A binder for this helix-turn-helix protein from Alphaproteobacteria had to meet two kinds of surface at once: helices that mix charged side chains with tryptophan and aliphatic residues, and a C-terminal loop in which hydrophobic residues alternate with aspartates. All structures and binding effects described here were computed, and none was measured.

Target sequence: MKPKRSKMTIPDPLLGLLSRMGSDLSAARRAQAITQDDMAGRLNVARRTLIRMERGDPTVSLGAYATAAWVLGLEERFLSGFHPGTEEGREARLALPKRVRQPAADLDF

Starting minibinder, 77 residues: NRLAERRVADFRRNVESYLRRQEGRPLDREAARRRGRAMGYHHLNILERNGVDVEAVAQAFHDAYYEALDEFLRSQQ

Predicted structure:
């Protein structure tokens, strides 16, 4: 028998930083007049999951946080943390087409 | 189909939010189309994973995009 472990062991100082990240997510959402129900729908997550994200819950997937940033137009800022710190790299990533799985239907607009 | 209607409504809200962020600047129509397609494929992927015939709903996404765009352009006059 093995004790059930949290999937996440995180240094205490990081927990505080994640809590602030969650609060900032909430503020950014509210600044665009998006309700929690609306945002959760756009993310395809339960409203409870969004509430956990807005508290900085480290067990919510990175994909969910990245999608939230994308919905808010903040993906460049959110995803550039490992980038060498220049605006040039941000612009290049946004301009380039990505290999993306497309559903069977095509959108022509 | 309620799921499809929900995804189209969420898509429209995504497009509206993007366009609102462009206020006060000339709209880059090509960039807006690229962003709109990425947003649309996000929701279509959800529908496909849930067994919805995505070809049957593609027109609704096109209509939502152009309706949101038209409303935005009128608001900029």

In the starting model, binder helix 1 lay against the target around Asp38, Gly41 and Arg42. Helix 2 reached both target Trp70 and the C-terminal loop, while helix 3 met that loop at Ala105, Asp108 and Phe109. Each design was made from, and compared with, the best sequence up to that point, called the parent.

N45E, in helix 2, ranked far worse than the parent. Binder Asn45 had only grazed target Arg101, Gln102 and Pro103, yet with glutamate there the model could not place the binder reliably. The nearby arginine was evidently no guarantee of a useful salt bridge. One possible reason is that a charged group costs more to draw out of water than a neutral amide.

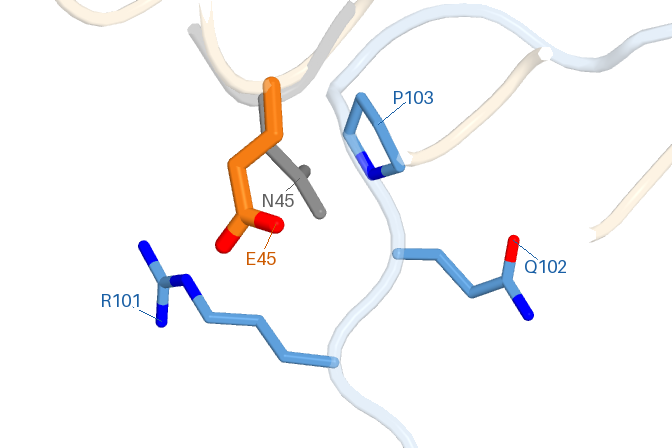
N45E beside target Arg101, Gln102 and Pro103, with the old side chain in gray, the new one in orange and target residues in blue. Here and below, any dashes link polar atoms that lie close in one sampled model; some don't hold up in repeat predictions, and the text doesn't count them.

The helix 1 mutation S17A was expected to reduce affinity sharply. The hydroxyl of binder Ser17 had formed a hydrogen bond with target Arg42, and the alanine design had no dependable binding mode. Since alanine is serine without its hydroxyl, the result suggests that this small polar contact helped hold the arginine in place.

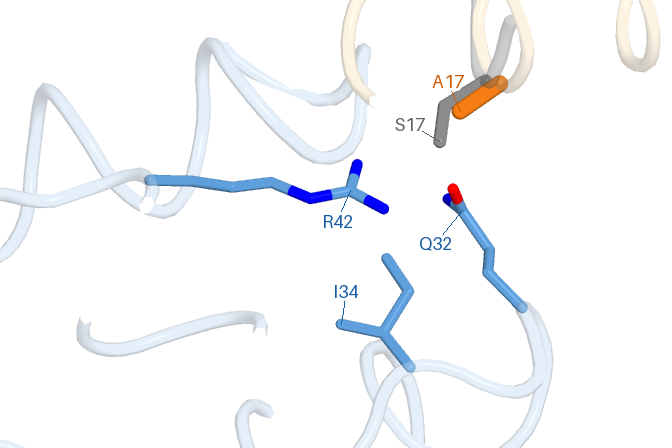
S17A with target Gln32, Ile34 and Arg42.

With M39P in helix 2, the binder was much less likely to bind, by the model. Its Met39 had rested against target Trp70, and no convincing complex emerged after the change. Proline lacks both methionine's reach and the backbone NH that a helix needs, so it probably disturbed the helix as well as the contact.

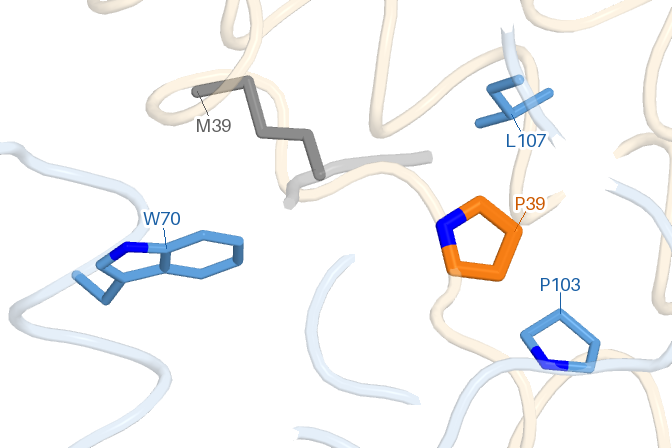
M39P laid onto the parent's pose, with target Trp70, Pro103 and Leu107.

N14V, in helix 1, was far inferior by the score. Binder Asn14 had made only glancing contact with target Arg42 and Val71, but the valine design could not be docked with any certainty. Such slight contacts do not explain so large a loss, though a side chain that branches close to the backbone and has no polar group may fit this spot poorly.

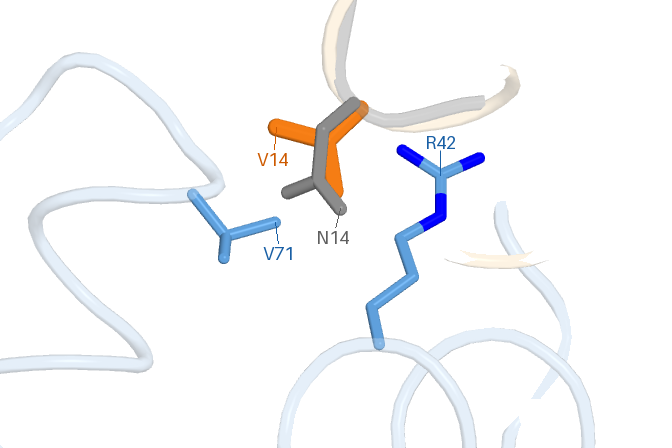
N14V near target Arg42 and Val71.

The design carrying I46L in helix 2 ranked worse. Binder Ile46 had leaned on target Asn44, a loop residue, and leucine left the arrangement of the two chains uncertain. The two side chains are isomers of similar hydrophobicity, so the particular shape of isoleucine appeared to matter.

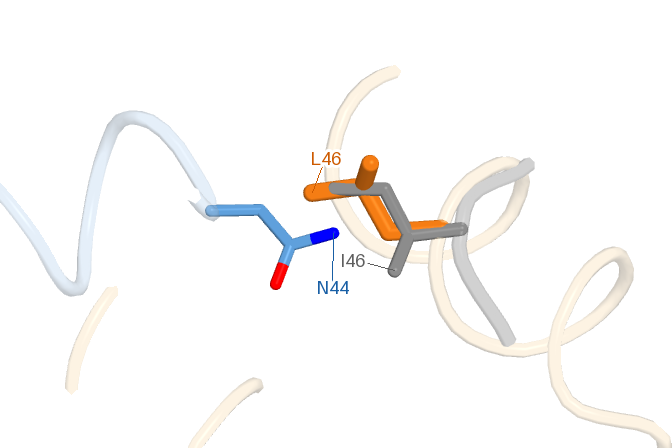
I46L next to target Asn44.

R13L, on helix 1, was expected to reduce affinity. Binder Arg13 had lain against target Asp38 and formed a salt bridge with it, while its backbone made a hydrogen bond to target Arg42. The leucine design gave no trustworthy complex. Leucine suits a helix but cannot pair with a carboxylate, making the missing salt bridge a likely cause.

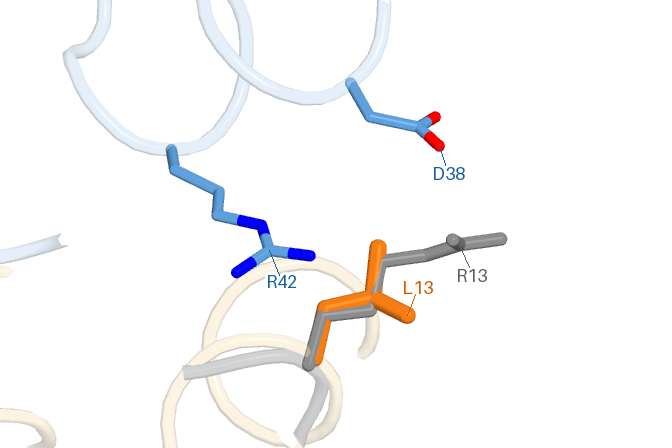
R13L with target Asp38 and Arg42.

In helix 3, H62Y ranked about level with the parent and was not kept. Binder His62 had touched target Asp108 and Phe109, whereas tyrosine held no lasting contact with the target. Giving up those contacts at no clear cost suggested that they contributed little.

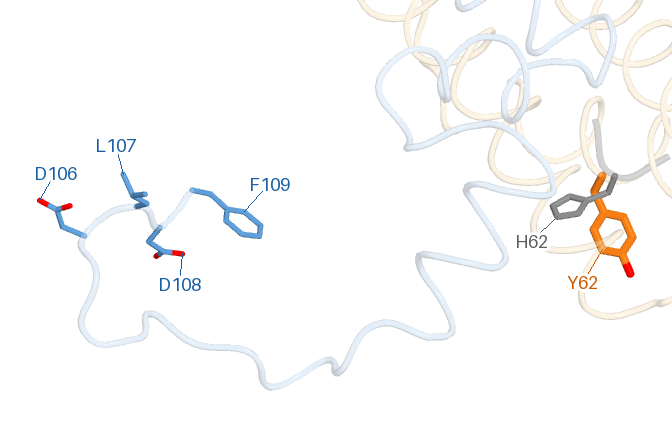
H62Y alongside target Asp106, Leu107, Asp108 and Phe109.

M39F, in helix 2, ranked better. Like the methionine before it, binder Phe39 sat against target Trp70. A rigid aromatic ring may cover the indole more effectively, and it has less freedom to lose on binding. The improvement came even though binder Arg21 no longer packed against target Gly73, nor binder Arg35 against Trp70. This design became the parent.

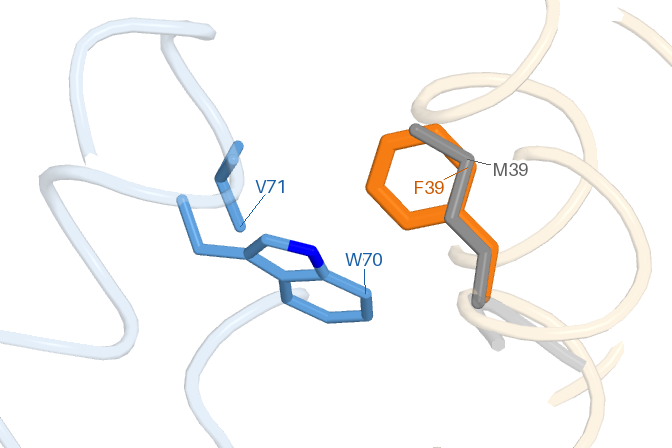
M39F beside target Trp70 and Val71.

E48Y, further along helix 2, was inferior to the new parent by the score. Binder Glu48 had formed a salt bridge with target Arg101, rested on Pro103 and made a hydrogen bond to the backbone of Ala104. Tyrosine found no consistent partner, and binder Leu44 also lost its contact with Pro103. The bulky neutral ring apparently could not replace a carboxylate in holding this stretch of loop.

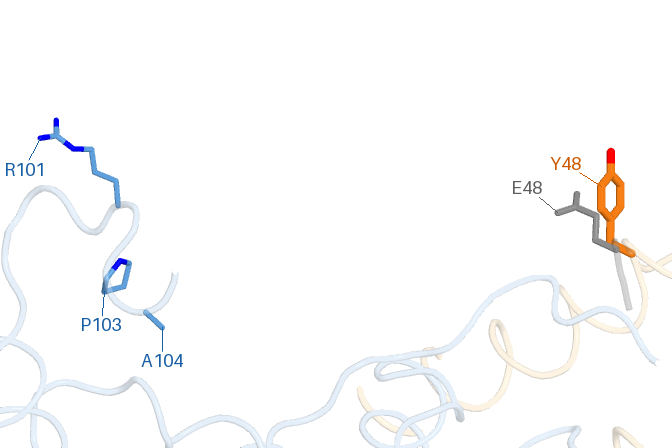
E48Y with target Arg101, Pro103 and Ala104.

The charge reversal E55R, in helix 3, made binding much less likely, by the model. Binder Glu55 had touched target Ala105, and the arginine design had no well-defined position on the target. That modest contact does not account for the size of the effect, which might also involve the balance of charges within the binder.

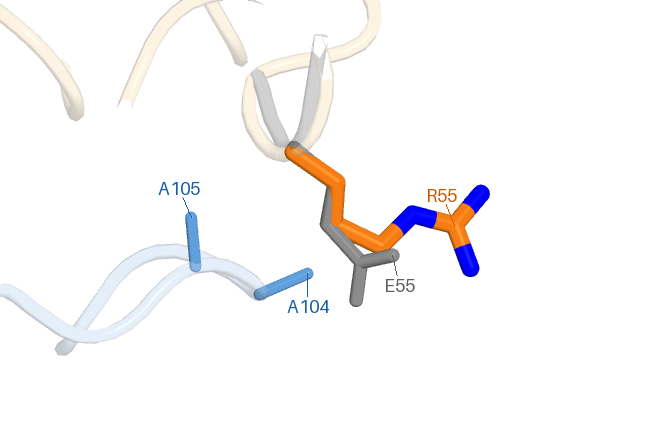
E55R near target Ala104 and Ala105.

D10Y, in helix 1, was expected to enhance affinity greatly. Binder Asp10 had lain over target Gly41 and Arg42, with its negative charge close to that of target Asp38. Tyrosine kept the packing and removed the like-charge pairing. Elsewhere, binder Asn14 settled against Arg42 and binder Arg21 against target Gln32. Relief of repulsion and a broad ring over the surface left open by glycine could both have helped, and this mutation did not separate them. The design became the parent, carrying D10Y and M39F.

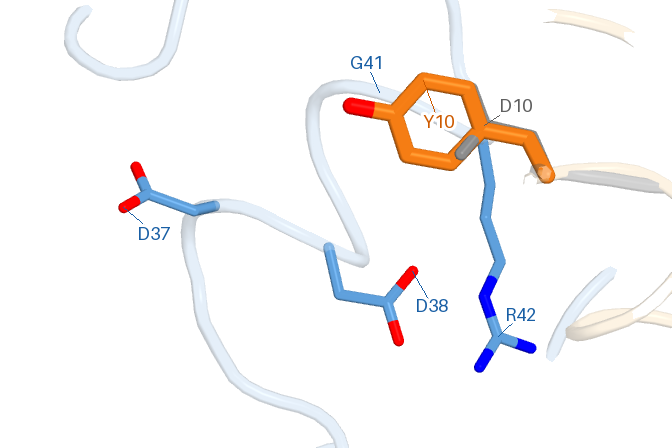
D10Y with target Asp37, Asp38, Gly41 and Arg42.

One helical turn away, N14E ranked far worse. Binder Glu14 lay against target Arg42 as the asparagine had, but formed no salt bridge. The hydrogen bond from the backbone of binder Arg13 to Arg42 disappeared, as did the packing of binder Arg21 against target Gln32. Taken with N14V, this suggested that the network around Arg42 was best served by a small neutral amide here.

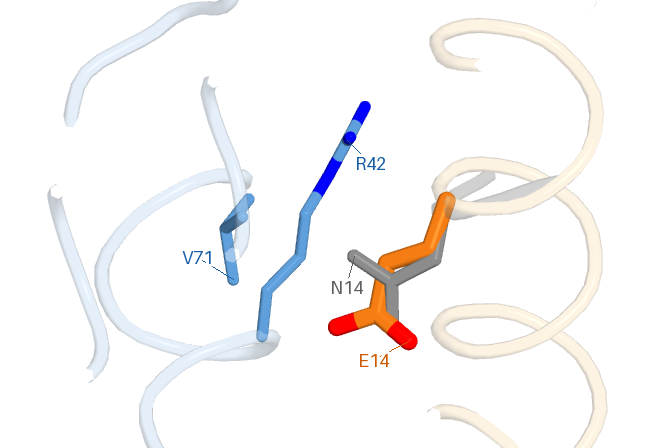
N14E beside target Arg42 and Val71.

By the score, F61Y in helix 3 was far inferior. Binder Phe61 had just brushed target Leu107 and Phe109. Tyrosine made no persistent target contact, and the binder shifted. Its Arg33 and Arg37 lost their hold on Phe109, including the hydrogen bond from Arg37 to that residue's backbone, although binder Arg35 regained packing against target Trp70. The added hydroxyl may have been hard to accommodate in a nonpolar space, upsetting the seat for the target's terminal residue.

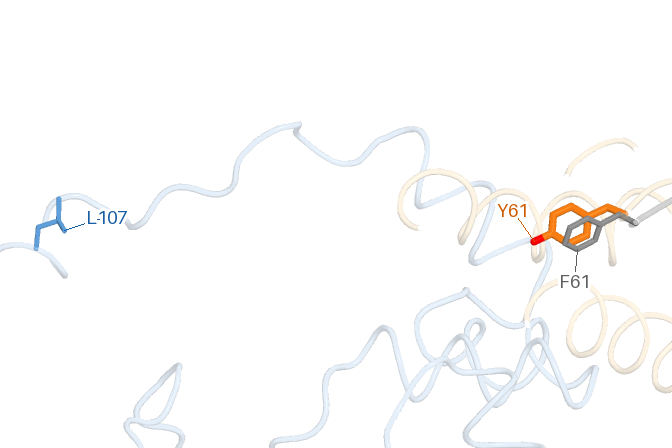
F61Y next to target Leu107.

N45R, in helix 2, was expected to reduce affinity greatly. In this parent, binder Asn45 rested on target Pro103, and with arginine the model found no reliable way to seat the binder. Both a negative and a positive residue had now fared badly here, so repulsion from target Arg101 could not explain both results. The position seemed to disfavor charge of either sign.

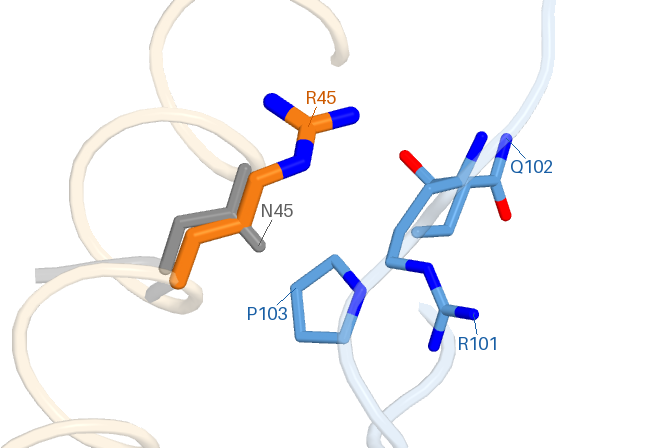
N45R laid onto the parent's pose, with target Arg101, Gln102 and Pro103.

The helix 2 mutation R35K left the binder about as likely to bind, by the model. Lysine preserved the salt bridge from binder Arg35 to target Glu75, but not its hydrogen bond to the backbone of Trp70. Packing was also lost between binder Arg13 and target Asp38, and between binder Ala38 and Trp70. A positive charge appeared to be sufficient at this position, and the parent stayed as it was.

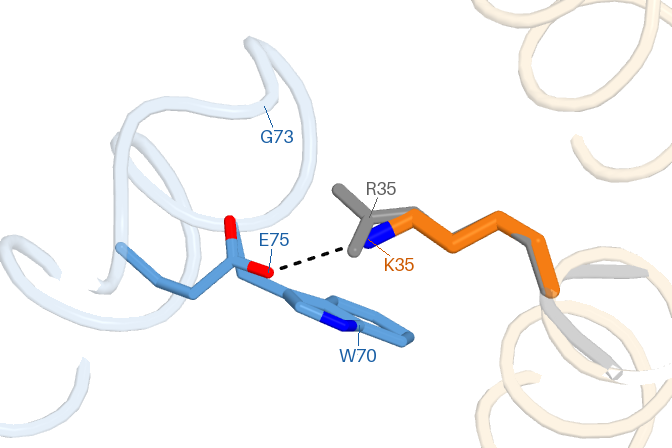
R35K with target Trp70, Gly73 and Glu75.

F39Y, also in helix 2, was on a par with the parent by the score. Binder Tyr39 kept the ring contact with target Trp70 and added hydrogen bonds to the backbone of Trp70 and Val71. Those bonds may only have repaid the cost of taking the hydroxyl out of water. Phenylalanine was retained.

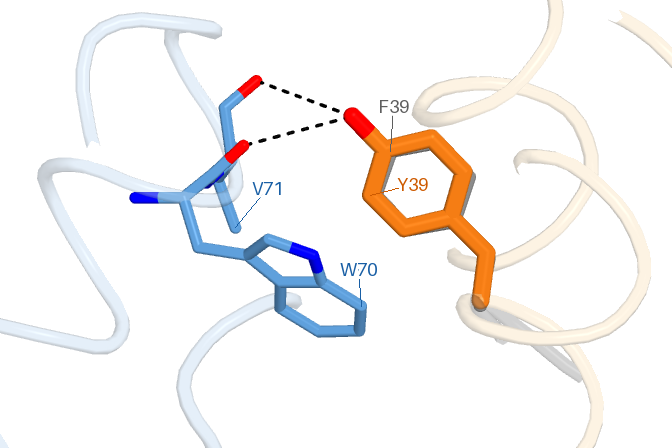
F39Y beside target Trp70 and Val71.

At the neighboring position, A38H ranked far worse. The methyl group of binder Ala38 had fitted against target Trp70, and the histidine design yielded no credible complex. There was probably too little room for a polar ring, even though the next residue along accepted large aromatic side chains.

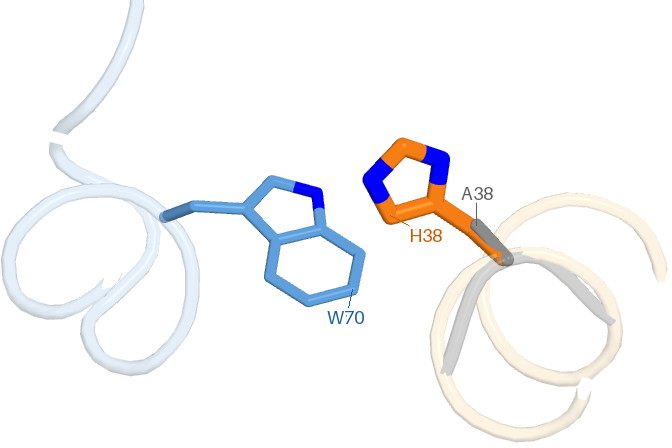
A38H laid onto the parent's pose, with target Trp70.

By the model, I46K in helix 2 was much less likely to bind. Binder Lys46 still lay against target Asn44, as isoleucine had. Binder Arg7 gained a hydrogen bond to Asn44, while binder Arg21 lost its packing against target Gln32. These small changes do not readily explain the drop, but together with I46L they pointed to a preference for the compact, beta-branched shape of isoleucine.

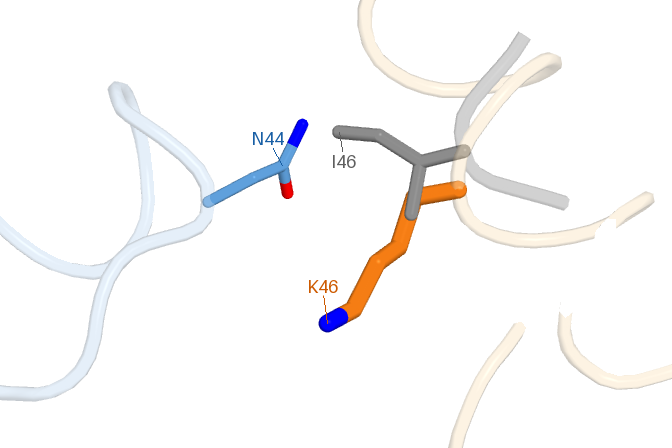
I46K next to target Asn44.

N45Q, in helix 2, was expected to leave affinity about unchanged and was not carried forward. Binder Gln45 maintained the contact with target Pro103 and added a hydrogen bond to the backbone of Arg101. Binder Arg21 gained one to the backbone of target Leu72, while binder Arg13 stopped packing against target Asp38. Glutamine is nearly the size of glutamate, so its tolerance supported charge as the trouble with N45E, although the two had different parents.

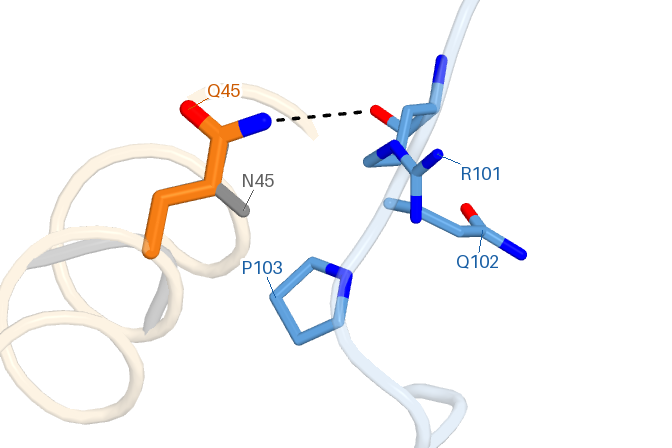
N45Q with target Arg101, Gln102 and Pro103.

The best design overall carried D10Y and M39F. It ranked far better than the starting binder, and its interface was predicted with confidence.

Final sequence: NRLAERRVAYFRRNVESYLRRQEGRPLDREAARRRGRAFGYHHLNILERNGVDVEAVAQAFHDAYYEALDEFLRSQQ

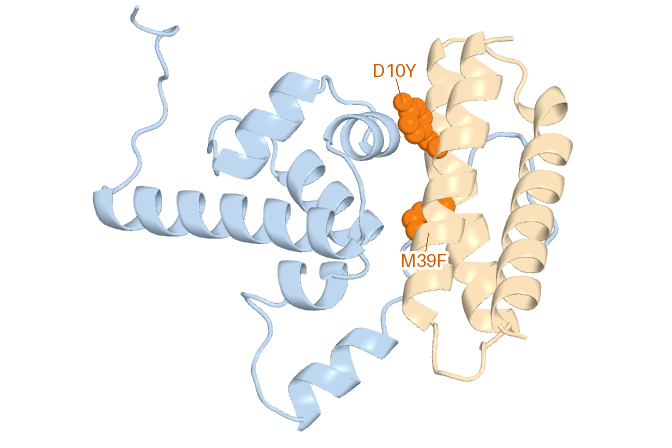
The whole final complex, with the target in pale blue, the binder in pale orange and the side chains changed by D10Y and M39F as orange spheres.

On the target's helices, the predictions favored aromatic side chains at two binder positions: tyrosine at 10, covering target Gly41 and Arg42 without placing an acid beside Asp38, and phenylalanine or tyrosine at 39, against target Trp70. Around target Asp38 and Arg42 they favored keeping the binder's polar set of Arg13, Asn14 and Ser17. Binder position 38 did best as a small alanine and 46 as isoleucine, while either arginine or lysine served at 35, opposite target Glu75.

Along the target's C-terminal loop, the predictions favored a neutral amide at binder position 45, glutamates at 48 and 55, and phenylalanine at 61, with binder Arg33 and Arg37 against target Phe109. Position 62 accepted histidine or tyrosine. The changes to avoid were proline at 39, bulk at 38, charge at 45 or 46, a hydroxyl on the ring at 61, and disruption of the polar network around target Arg42, even by a residue of complementary charge.